# Mutating a minibinder against a Clostridium Fur family regulator

The target is a Fur family transcriptional regulator from Clostridium.

Target sequence: MSIDKFLRLNNIKITKGRIKIIEVLKDCSVGVTAEYIHDQCKNNGCNVDLSTVYRNLELLNNKGIVDKFDIGDGKYNYVINHNKHTHPLECTICHKEVEIDCPIQQLEQIIKNKTGFTLAEQEVNIKFKGVCKDCLIKE

Starting minibinder: SPEAERRRRFQAFMQANADVLAAHGKDFIEGQERGASAEELRRLARAIREARERVHRESKRFGPSDEESHRVPNLMYLFLILEALVLQLAERNQ

Folding the sequences together gives this model.
């Protein structure tokens, strides 16, 4: 599927900047910083400023196209979201069972970035107990 | 400033515990490859759980911050996922 068609299916206005940002991310095997993406865009003739890169990454993250994660180095890293799984979580505060986005891709990226080891595809039929996002926001 | 120092200490805390998580992740991958025993894997799972519990306890000393409010819970979810993966493998190797 072309990047143009993908953006249209997600109701995202097509711009040269967005196409180039996605192209850069698709070529990366690990998560990368906004500054890296900005440099790659400029090196390939797409002269967007860094604030525009951040704004587009936030839009793509809000649409679930790009994951944003923190590997502890003080910068966010970004990667194309390949994870389409959810897991049931039983909340220990509100006692509801909710579906949470699978954090496996973020775990994979942290391990790879810090150790060079690659976590193989894992079985994903796991039910968790913890505190749901709504209860975490409250306390 | 005091707030700048708190941010530096919090960032160092987050980095140190991301390193711990990654090291345990490496141990899990290596255990998968060599066919680690259920007992070895349960020891690893306990270490991961203890690390998550330390993150929870120690994070309280930094106090609340709007920008930082989600980072500790997200890190704890990653420890929880890794622990679950290790225990799942331990059950298979039993």
């Amino acid at each position: 599927m072309s990047i143009d068609k993908f953006l249209r299916l997600n109701n995202i206005k097509i711009t040269k900047g967005r196409i180039k940002i996605i192209e850069v991310l698709k070529d990366c095997s690990v998560g990368v910083t906004a500054e890296y993406i900005h440099d790659q865009c400029k090196n390939n003739g797409c002269n967007v400023d860094l604030s525009t890169v951040y704004r587009n990454l936030e839009l793509l993250n809000n649409k679930g196209i790009v994951d944003k994660f923190d590997i502890g180095d003080g910068k966010y890293n970004y990667v194309i979201n390949h994870n389409k799984h959810t897991h049931p979580l039983e909340c220990t505060i509100c006692h509801k069972e909710v579906e949470i986005d699978c954090p496996i891709q973020q775990l994979e990226q942290i391990i790879k970035n810090k150790t060079g080891f690659t976590l193989a595809e894992q079985e994903v039929n796991i039910k968790f107990k913890g505190v749901c996002k709504d209860c975490l926001i409250k306390e | 400033s005091p707030e700048a120092e708190r941010r530096r200490r919090f960032q160092a805390f987050m980095q140190a515990n991301a390193d711990v998580l990654a090291a345990h992740g490496k141990d899990f991958i290596e255990g998968q490859e060599r066919g680690a025993s259920a007992e070895e894997l349960r020891r690893l799972a306990r270490a991961i759980r203890e690390a998550r519990e330390r993150v929870h306890r120690e994070s309280k000393r930094f106090g609340p911050s709007d920008e930082e409010s989600h980072r500790v819970p997200n890190l704890m979810y990653l420890f929880l996922i890794l622990e679950a993966l290790v225990l799942q493998l331990a059950e298979r190797n039993q």

All structures and binding outcomes here are computed predictions, not measurements.

## Mutant 1

Is N93R predicted to bind better than the starting design, the first parent sequence?

No, it is on par, and the parent stays. Neither asparagine nor arginine makes a lasting target contact from this end of the binder's helix 3, which probably explains the indifference.

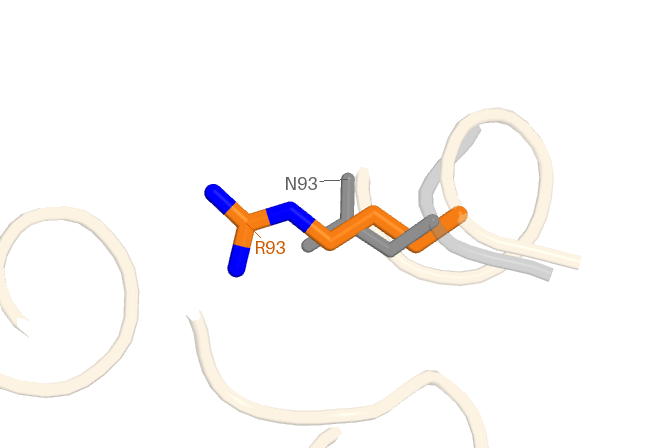
N93R, with no target residue near enough to draw; close-ups show old side chains in gray, new ones in orange and target residues in blue. These views use one predicted model apiece and draw its polar contacts as dashes; the text goes by what most predictions agree on, which may be fewer bonds.

## Mutant 2

What is the predicted binding outcome of A22M/R71H?

Severely impaired binding, with no reliable placement on the target. Binder A22, in helix 1, originally rests against target K114, where methionine may be too large. In helix 3, histidine is unlikely to replace the salt bridge from binder R71 to target D70. Either mutation could be responsible.

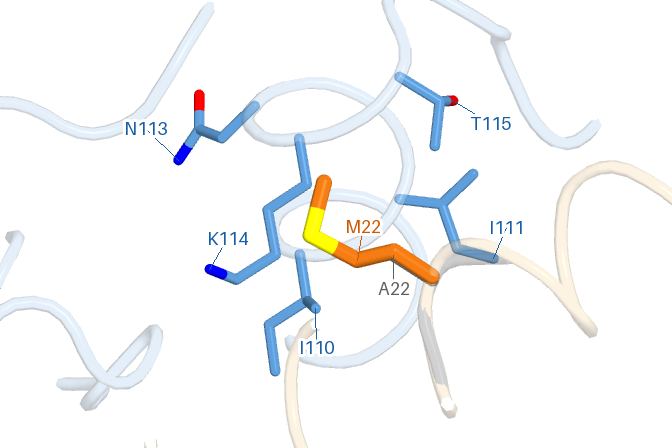
A22M, overlaid on the parent's pose, near target I110, I111, K114 and T115.

## Mutant 3

True or false: Q11D/K26D changes predicted binding very little.

False; it deteriorates sharply, leaving no trustworthy complex. In the parent's helix 1, Q11 grazes target G72 and G74, while K26 lies against target T115 and F117. Aspartate lacks lysine's long hydrocarbon stem and favors helices less, though these possible costs cannot be separated between the two sites.

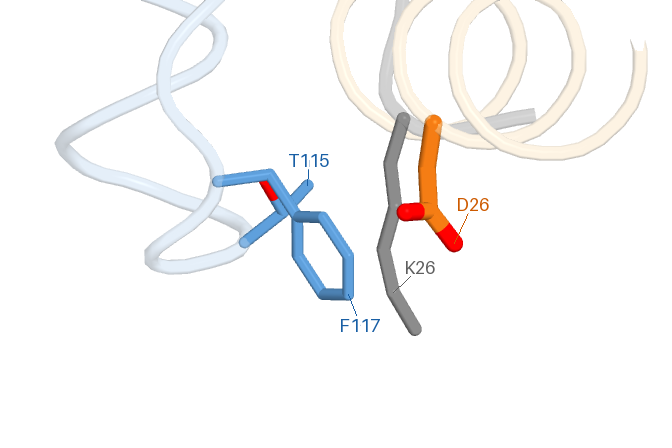
K26D beside target T115 and F117.

## Mutant 4

How would you describe the predicted impact of Q11N/A22M on binding?

Strongly negative, with no dependable binding arrangement. Both A22M mutants fail, suggesting little room beside target K114. However, both mutants that shorten binder Q11, near target G72, fail too, so the cause remains open.

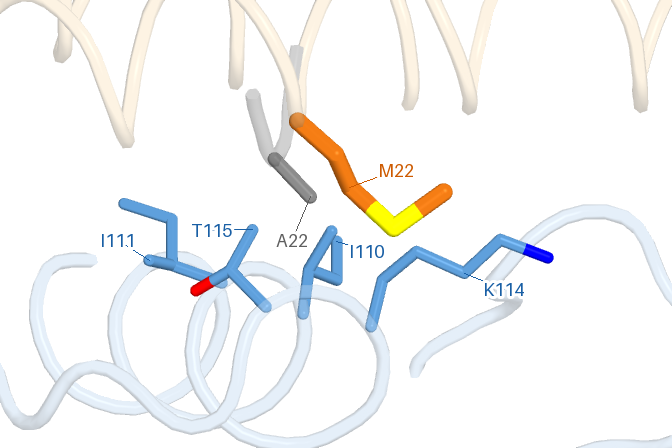
A22M among target I110, I111, K114 and T115.

## Mutant 5

Can K26Y/L82K be made without an expected loss of binding?

No, binding likely drops steeply, and the binder's placement becomes uncertain. Binder L82, in helix 3, normally meets target L107, so lysine would bring charge into a hydrophobic contact. The bulk of tyrosine beside target T115 and F117 could also contribute.

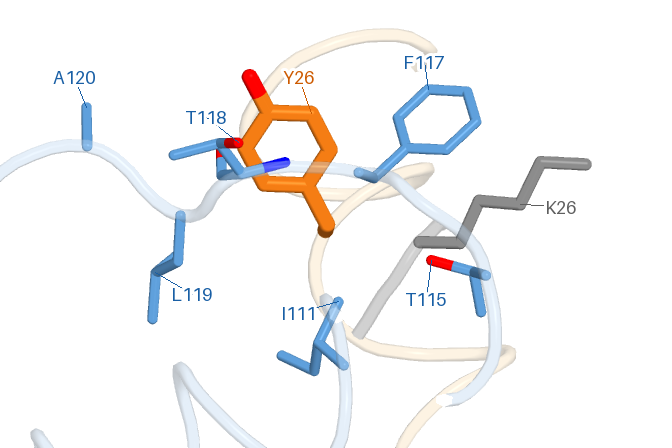
K26Y, superimposed on the parent's pose, near target I111, T115, F117 and L119.

## Mutant 6

Is A18Y/H56F predicted to help or hurt?

It helps, and becomes the parent sequence. In binder helix 1, A18 touches target K114, whereas tyrosine reaches target I71, G72 and I110. In helix 2, H56 has no stable partner, whereas phenylalanine meets target L136. Both rings cover hydrophobic surface, so either or both may supply the gain.

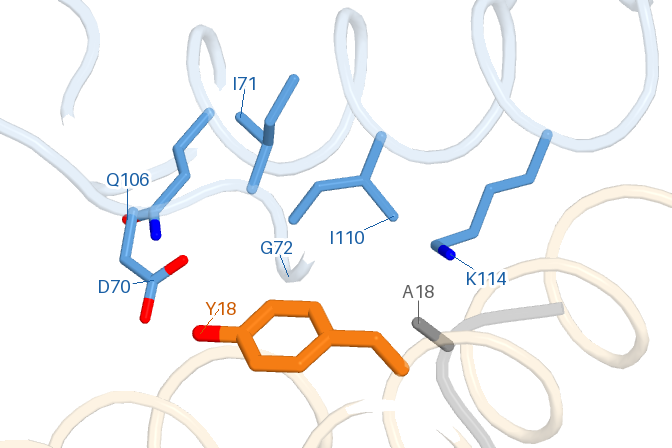
A18Y with target D70, I71, G72, I110 and K114.

## Mutant 7

Is Y18E/N74P a predicted improvement over the parent sequence?

No, it is about level and is not kept. Glutamate trades the tyrosine's contacts for target K114, whose charge suits it. Proline in helix 3 gives up only a faint contact with target K133. Binder Y77 gains a hydrogen bond to the K133 backbone, which may offset the losses.

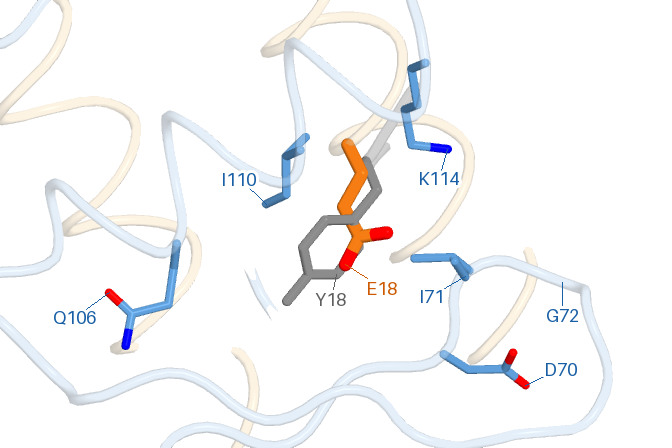
Y18E with target I71, G72, I110 and K114.

## Mutant 8

What does Y77D/A84W do to predicted binding?

It impairs it. In binder helix 3, Y77 covers target L89 and I100, but aspartate only skims target I100 and P103. Tryptophan adds target I126 to the alanine's contact with target F128, while nearby binder L85 and Q88 lose contacts. Both the lost aromatic cover and crowding at 84 are plausible causes.

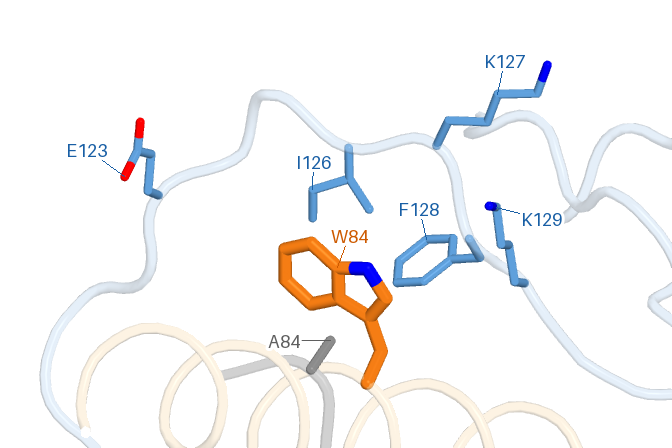
A84W beside target E123, I126 and F128.

## Mutant 9

True or false: Y18E/I29K leaves predicted binding nearly unchanged.

False; it deteriorates. Glutamate now only brushes target I110 and K114. Binder I29, in helix 1, spans target F117 and L119, but lysine retains just F117. Since Y18E is tolerated alongside N74P, suspicion falls on the charge in this hydrophobic patch, although I29K is not tested alone.

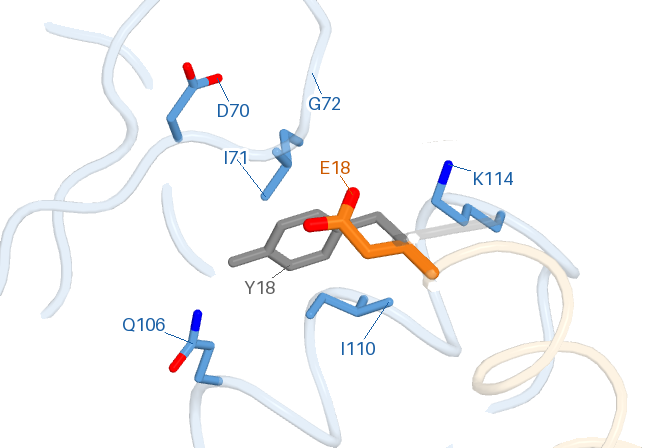
Y18E near target I71, G72, I110 and K114.

## Mutant 10

What impact is P73F expected to have on binding?

Negligible, most likely, so the parent stays. Phenylalanine in helix 3 keeps the proline's contacts with target K133 and L136 and adds target C132. Binder H70 loses its hydrogen bond to target Y76, perhaps cancelling any benefit.

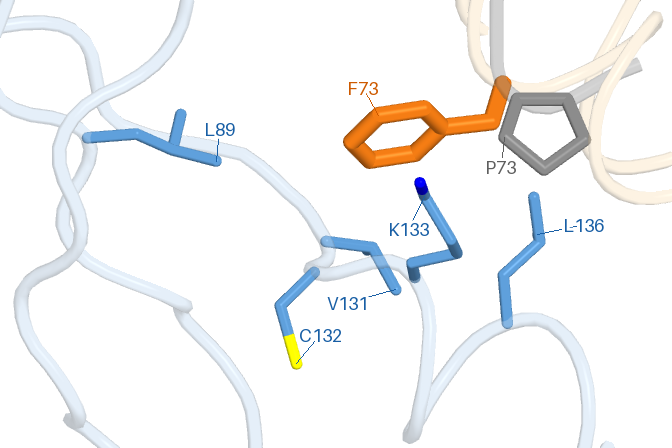
P73F beside target C132, K133 and L136.

## Mutant 11

Is binding expected to survive K26E/S69R?

Yes, it should improve, and this becomes the parent sequence. Glutamate keeps the lysine's contacts with target T115 and F117, so position 26 evidently needs no positive charge. In helix 3, serine grazes target I137, while arginine also just reaches target E139, an opposite charge. Binder H70 and Y77 gain contacts with target I137 and the V131 backbone, respectively. Neither mutation can claim sole credit.

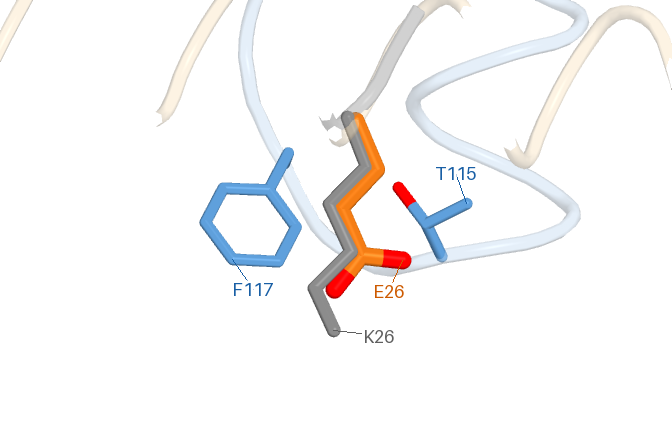
K26E against target T115 and F117.

## Mutant 12

On this parent sequence, is P73F predicted to help or hurt?

It hurts. The ring again adds target C132, but binder H70 leaves target I137, binder Y77 loses its bond to the target V131 backbone, and binder L78 leaves target I110. A previously neutral mutation may cost more once it has these neighboring contacts to disturb.

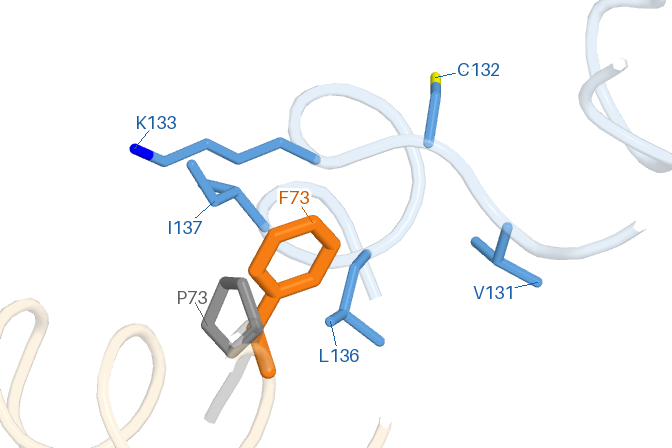
P73F with target V131, C132, K133, L136 and I137.

## Mutant 13

Is I81F predicted to improve on the parent sequence?

Yes, and it is carried forward. Isoleucine, in binder helix 3, touches target P103, V124 and F128. Phenylalanine keeps these and extends to target H87, C102, I104, L107 and I126. This lone mutation earns the credit, probably by filling a largely hydrophobic pocket more completely.

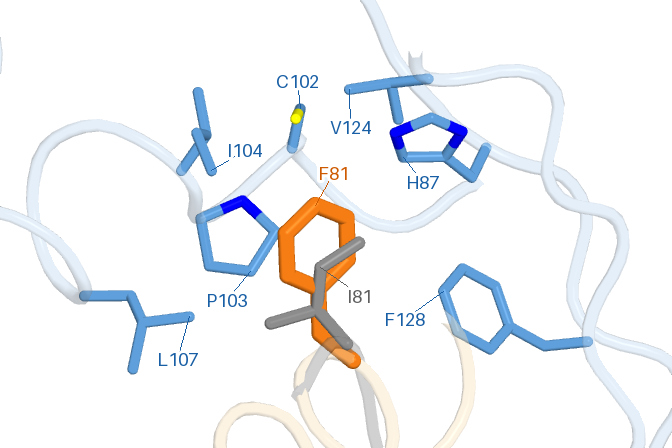
I81F surrounded by target H87, C102, P103, I104, L107, V124 and F128.

## Mutant 14

How does predicted binding fare with F81Q/L85N?

It is badly impaired, and no credible complex emerges. Glutamine replaces the pocket-filling ring, while asparagine replaces the leucine a helical turn away that leans on target Q122. Polar amides probably make poor substitutes on this hydrophobic face.

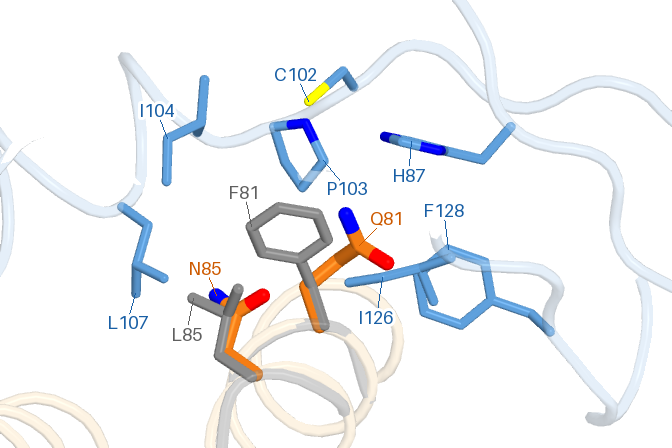
F81Q/L85N, overlaid on the parent's pose, near target H87, P103, I104 and F128.

## Mutant 15

True or false: L82Y/A84I makes little difference to predicted binding.

False; it deteriorates greatly. Both helix 3 positions keep their partners, target L107 for 82 and target I126 and F128 for 84. Elsewhere, binder F28, F56 and P73 lose contacts while Y77 gains some. The added bulk may shift the binder, but the contacts do not readily explain so large a drop.

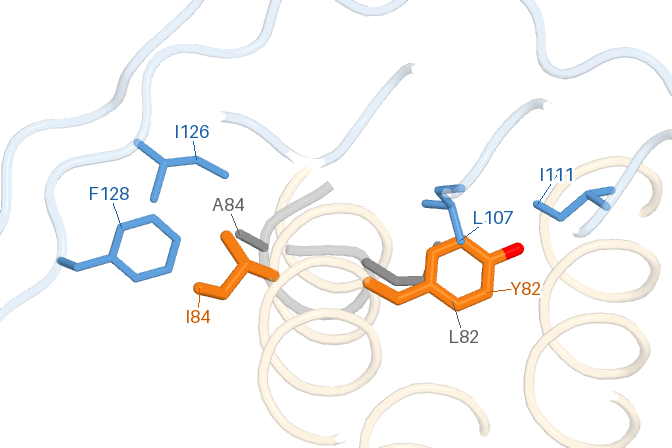
L82Y/A84I with target L107, I111, I126 and F128.

## Mutant 16

How is Q15T/L78A expected to affect binding?

Positively, most likely, and it becomes the parent sequence. In helix 1, threonine turns the glutamine's glancing contact into a hydrogen bond with the target G72 backbone. In helix 3, alanine largely relinquishes the leucine's contacts with target P103, Q106, L107 and I110. Meanwhile, binder F56 gains target I93 and V131, and binder R69 bonds to the target I137 backbone. The smaller residue may let the binder settle differently, though the mutations' effects are not separable.

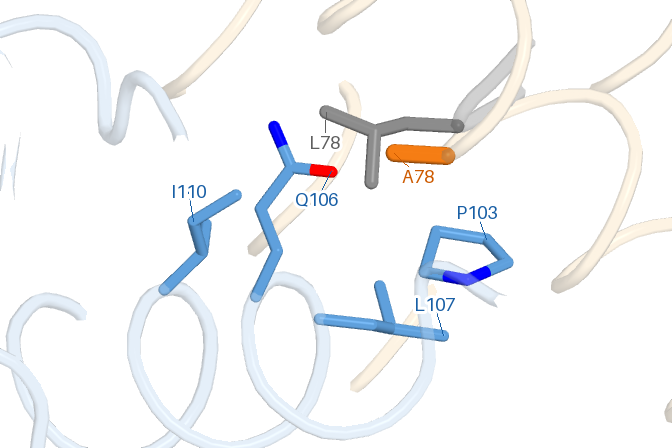
L78A facing target P103, Q106, L107 and I110.

## Mutant 17

Can I29V/R71Q be introduced without weakening predicted binding?

No, binding likely drops. Valine retains the isoleucine's partners, target F117 and L119. Neutral glutamine loses the arginine's salt bridge to target D70 and most of its contact with target Y76. That seems the likelier cause, although valine's smaller size may matter too.

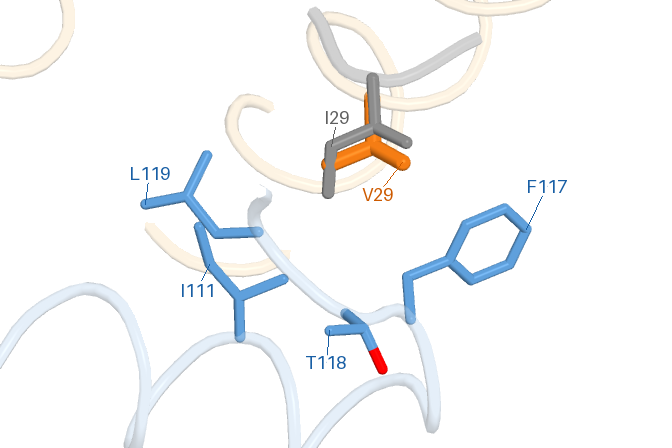
I29V beside target I111, F117 and L119.

## Mutant 18

Should R69A/P73F help or hurt, according to the prediction?

It hurts. Alanine forfeits the salt bridge that binder R69 now makes with target E139, along with its hydrogen bond to the target I137 backbone. Phenylalanine leaves the proline's partners, target L136 and I137, for target L89, I100 and C132. Since P73F already hurts alone in mutant 12, the arginine's share is uncertain.

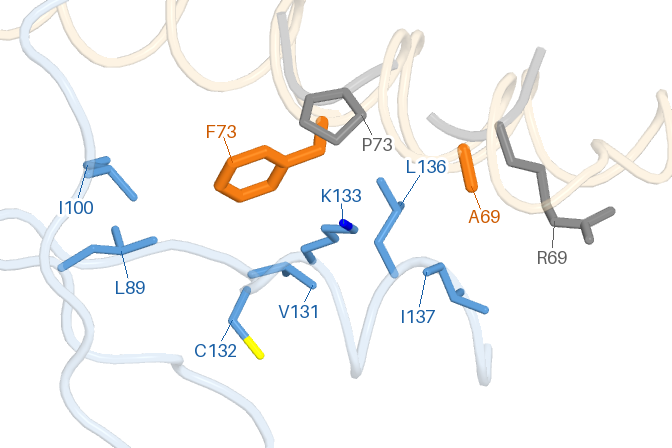
R69A/P73F with target L89, I100, C132, K133, L136 and I137.

## Mutant 19

Is R69H/F81D predicted to outperform the parent sequence?

No, it is a large step backward. Histidine still touches target I137 but loses the arginine's polar bonds. Aspartate contacts only target P103 and L107, abandoning most of the phenylalanine's pocket. Placing charge in that hydrophobic site is probably costly, though the loss at 69 may contribute.

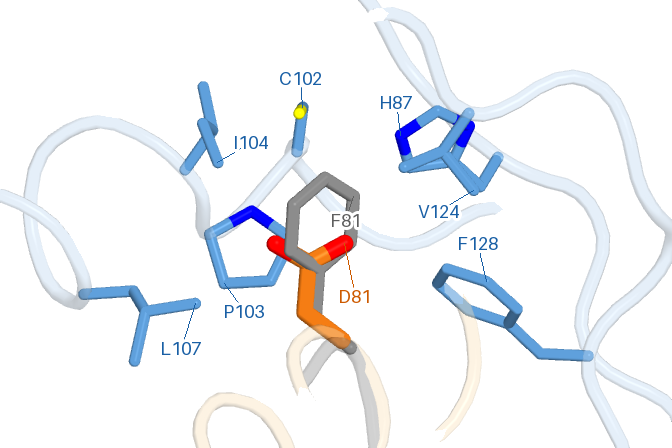
F81D amid target H87, P103, I104, L107, V124 and F128.

## The resulting design

The best design is mutant 16, carrying Q15T/A18Y/K26E/H56F/S69R/L78A/I81F. It is predicted to bind far better than the starting minibinder, with a confidently modelled interface.

Final sequence: SPEAERRRRFQAFMTANYDVLAAHGEDFIEGQERGASAEELRRLARAIREARERVFRESKRFGPSDEERHRVPNLMYAFLFLEALVLQLAERNQ

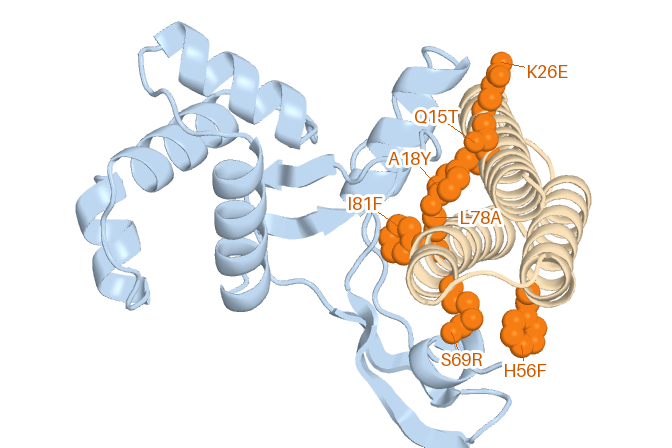
The final complex, with the target in pale blue, the binder in pale orange and side chains that differ from the start as orange spheres.

## What this target wants

The predictions favor a hydrophobic center on binder helix 3, most clearly phenylalanine at 81 in the pocket around target P103, I104, V124 and F128. Around it they favor tyrosine at 77, leucines at 82 and 85, and alanines at 78 and 84. On the other helices, they favor I29 against target F117 and L119, F56 against target L136, and Y18 against target I71 and I110, although 18 can tolerate glutamate.

Polar contacts complete the favored interface: binder R71 with target D70, binder R69 with target E139, and binder T15 with the target G72 backbone. Binder E26 sits acceptably against target T115 and F117.

The predictions disfavor charged or small polar residues at binder 29, 77, 81, 82 and 85, added bulk at 22, 82 and 84, and phenylalanine in place of P73. Apart from the results for I81F and P73F, these preferences rest on paired mutations and remain tentative.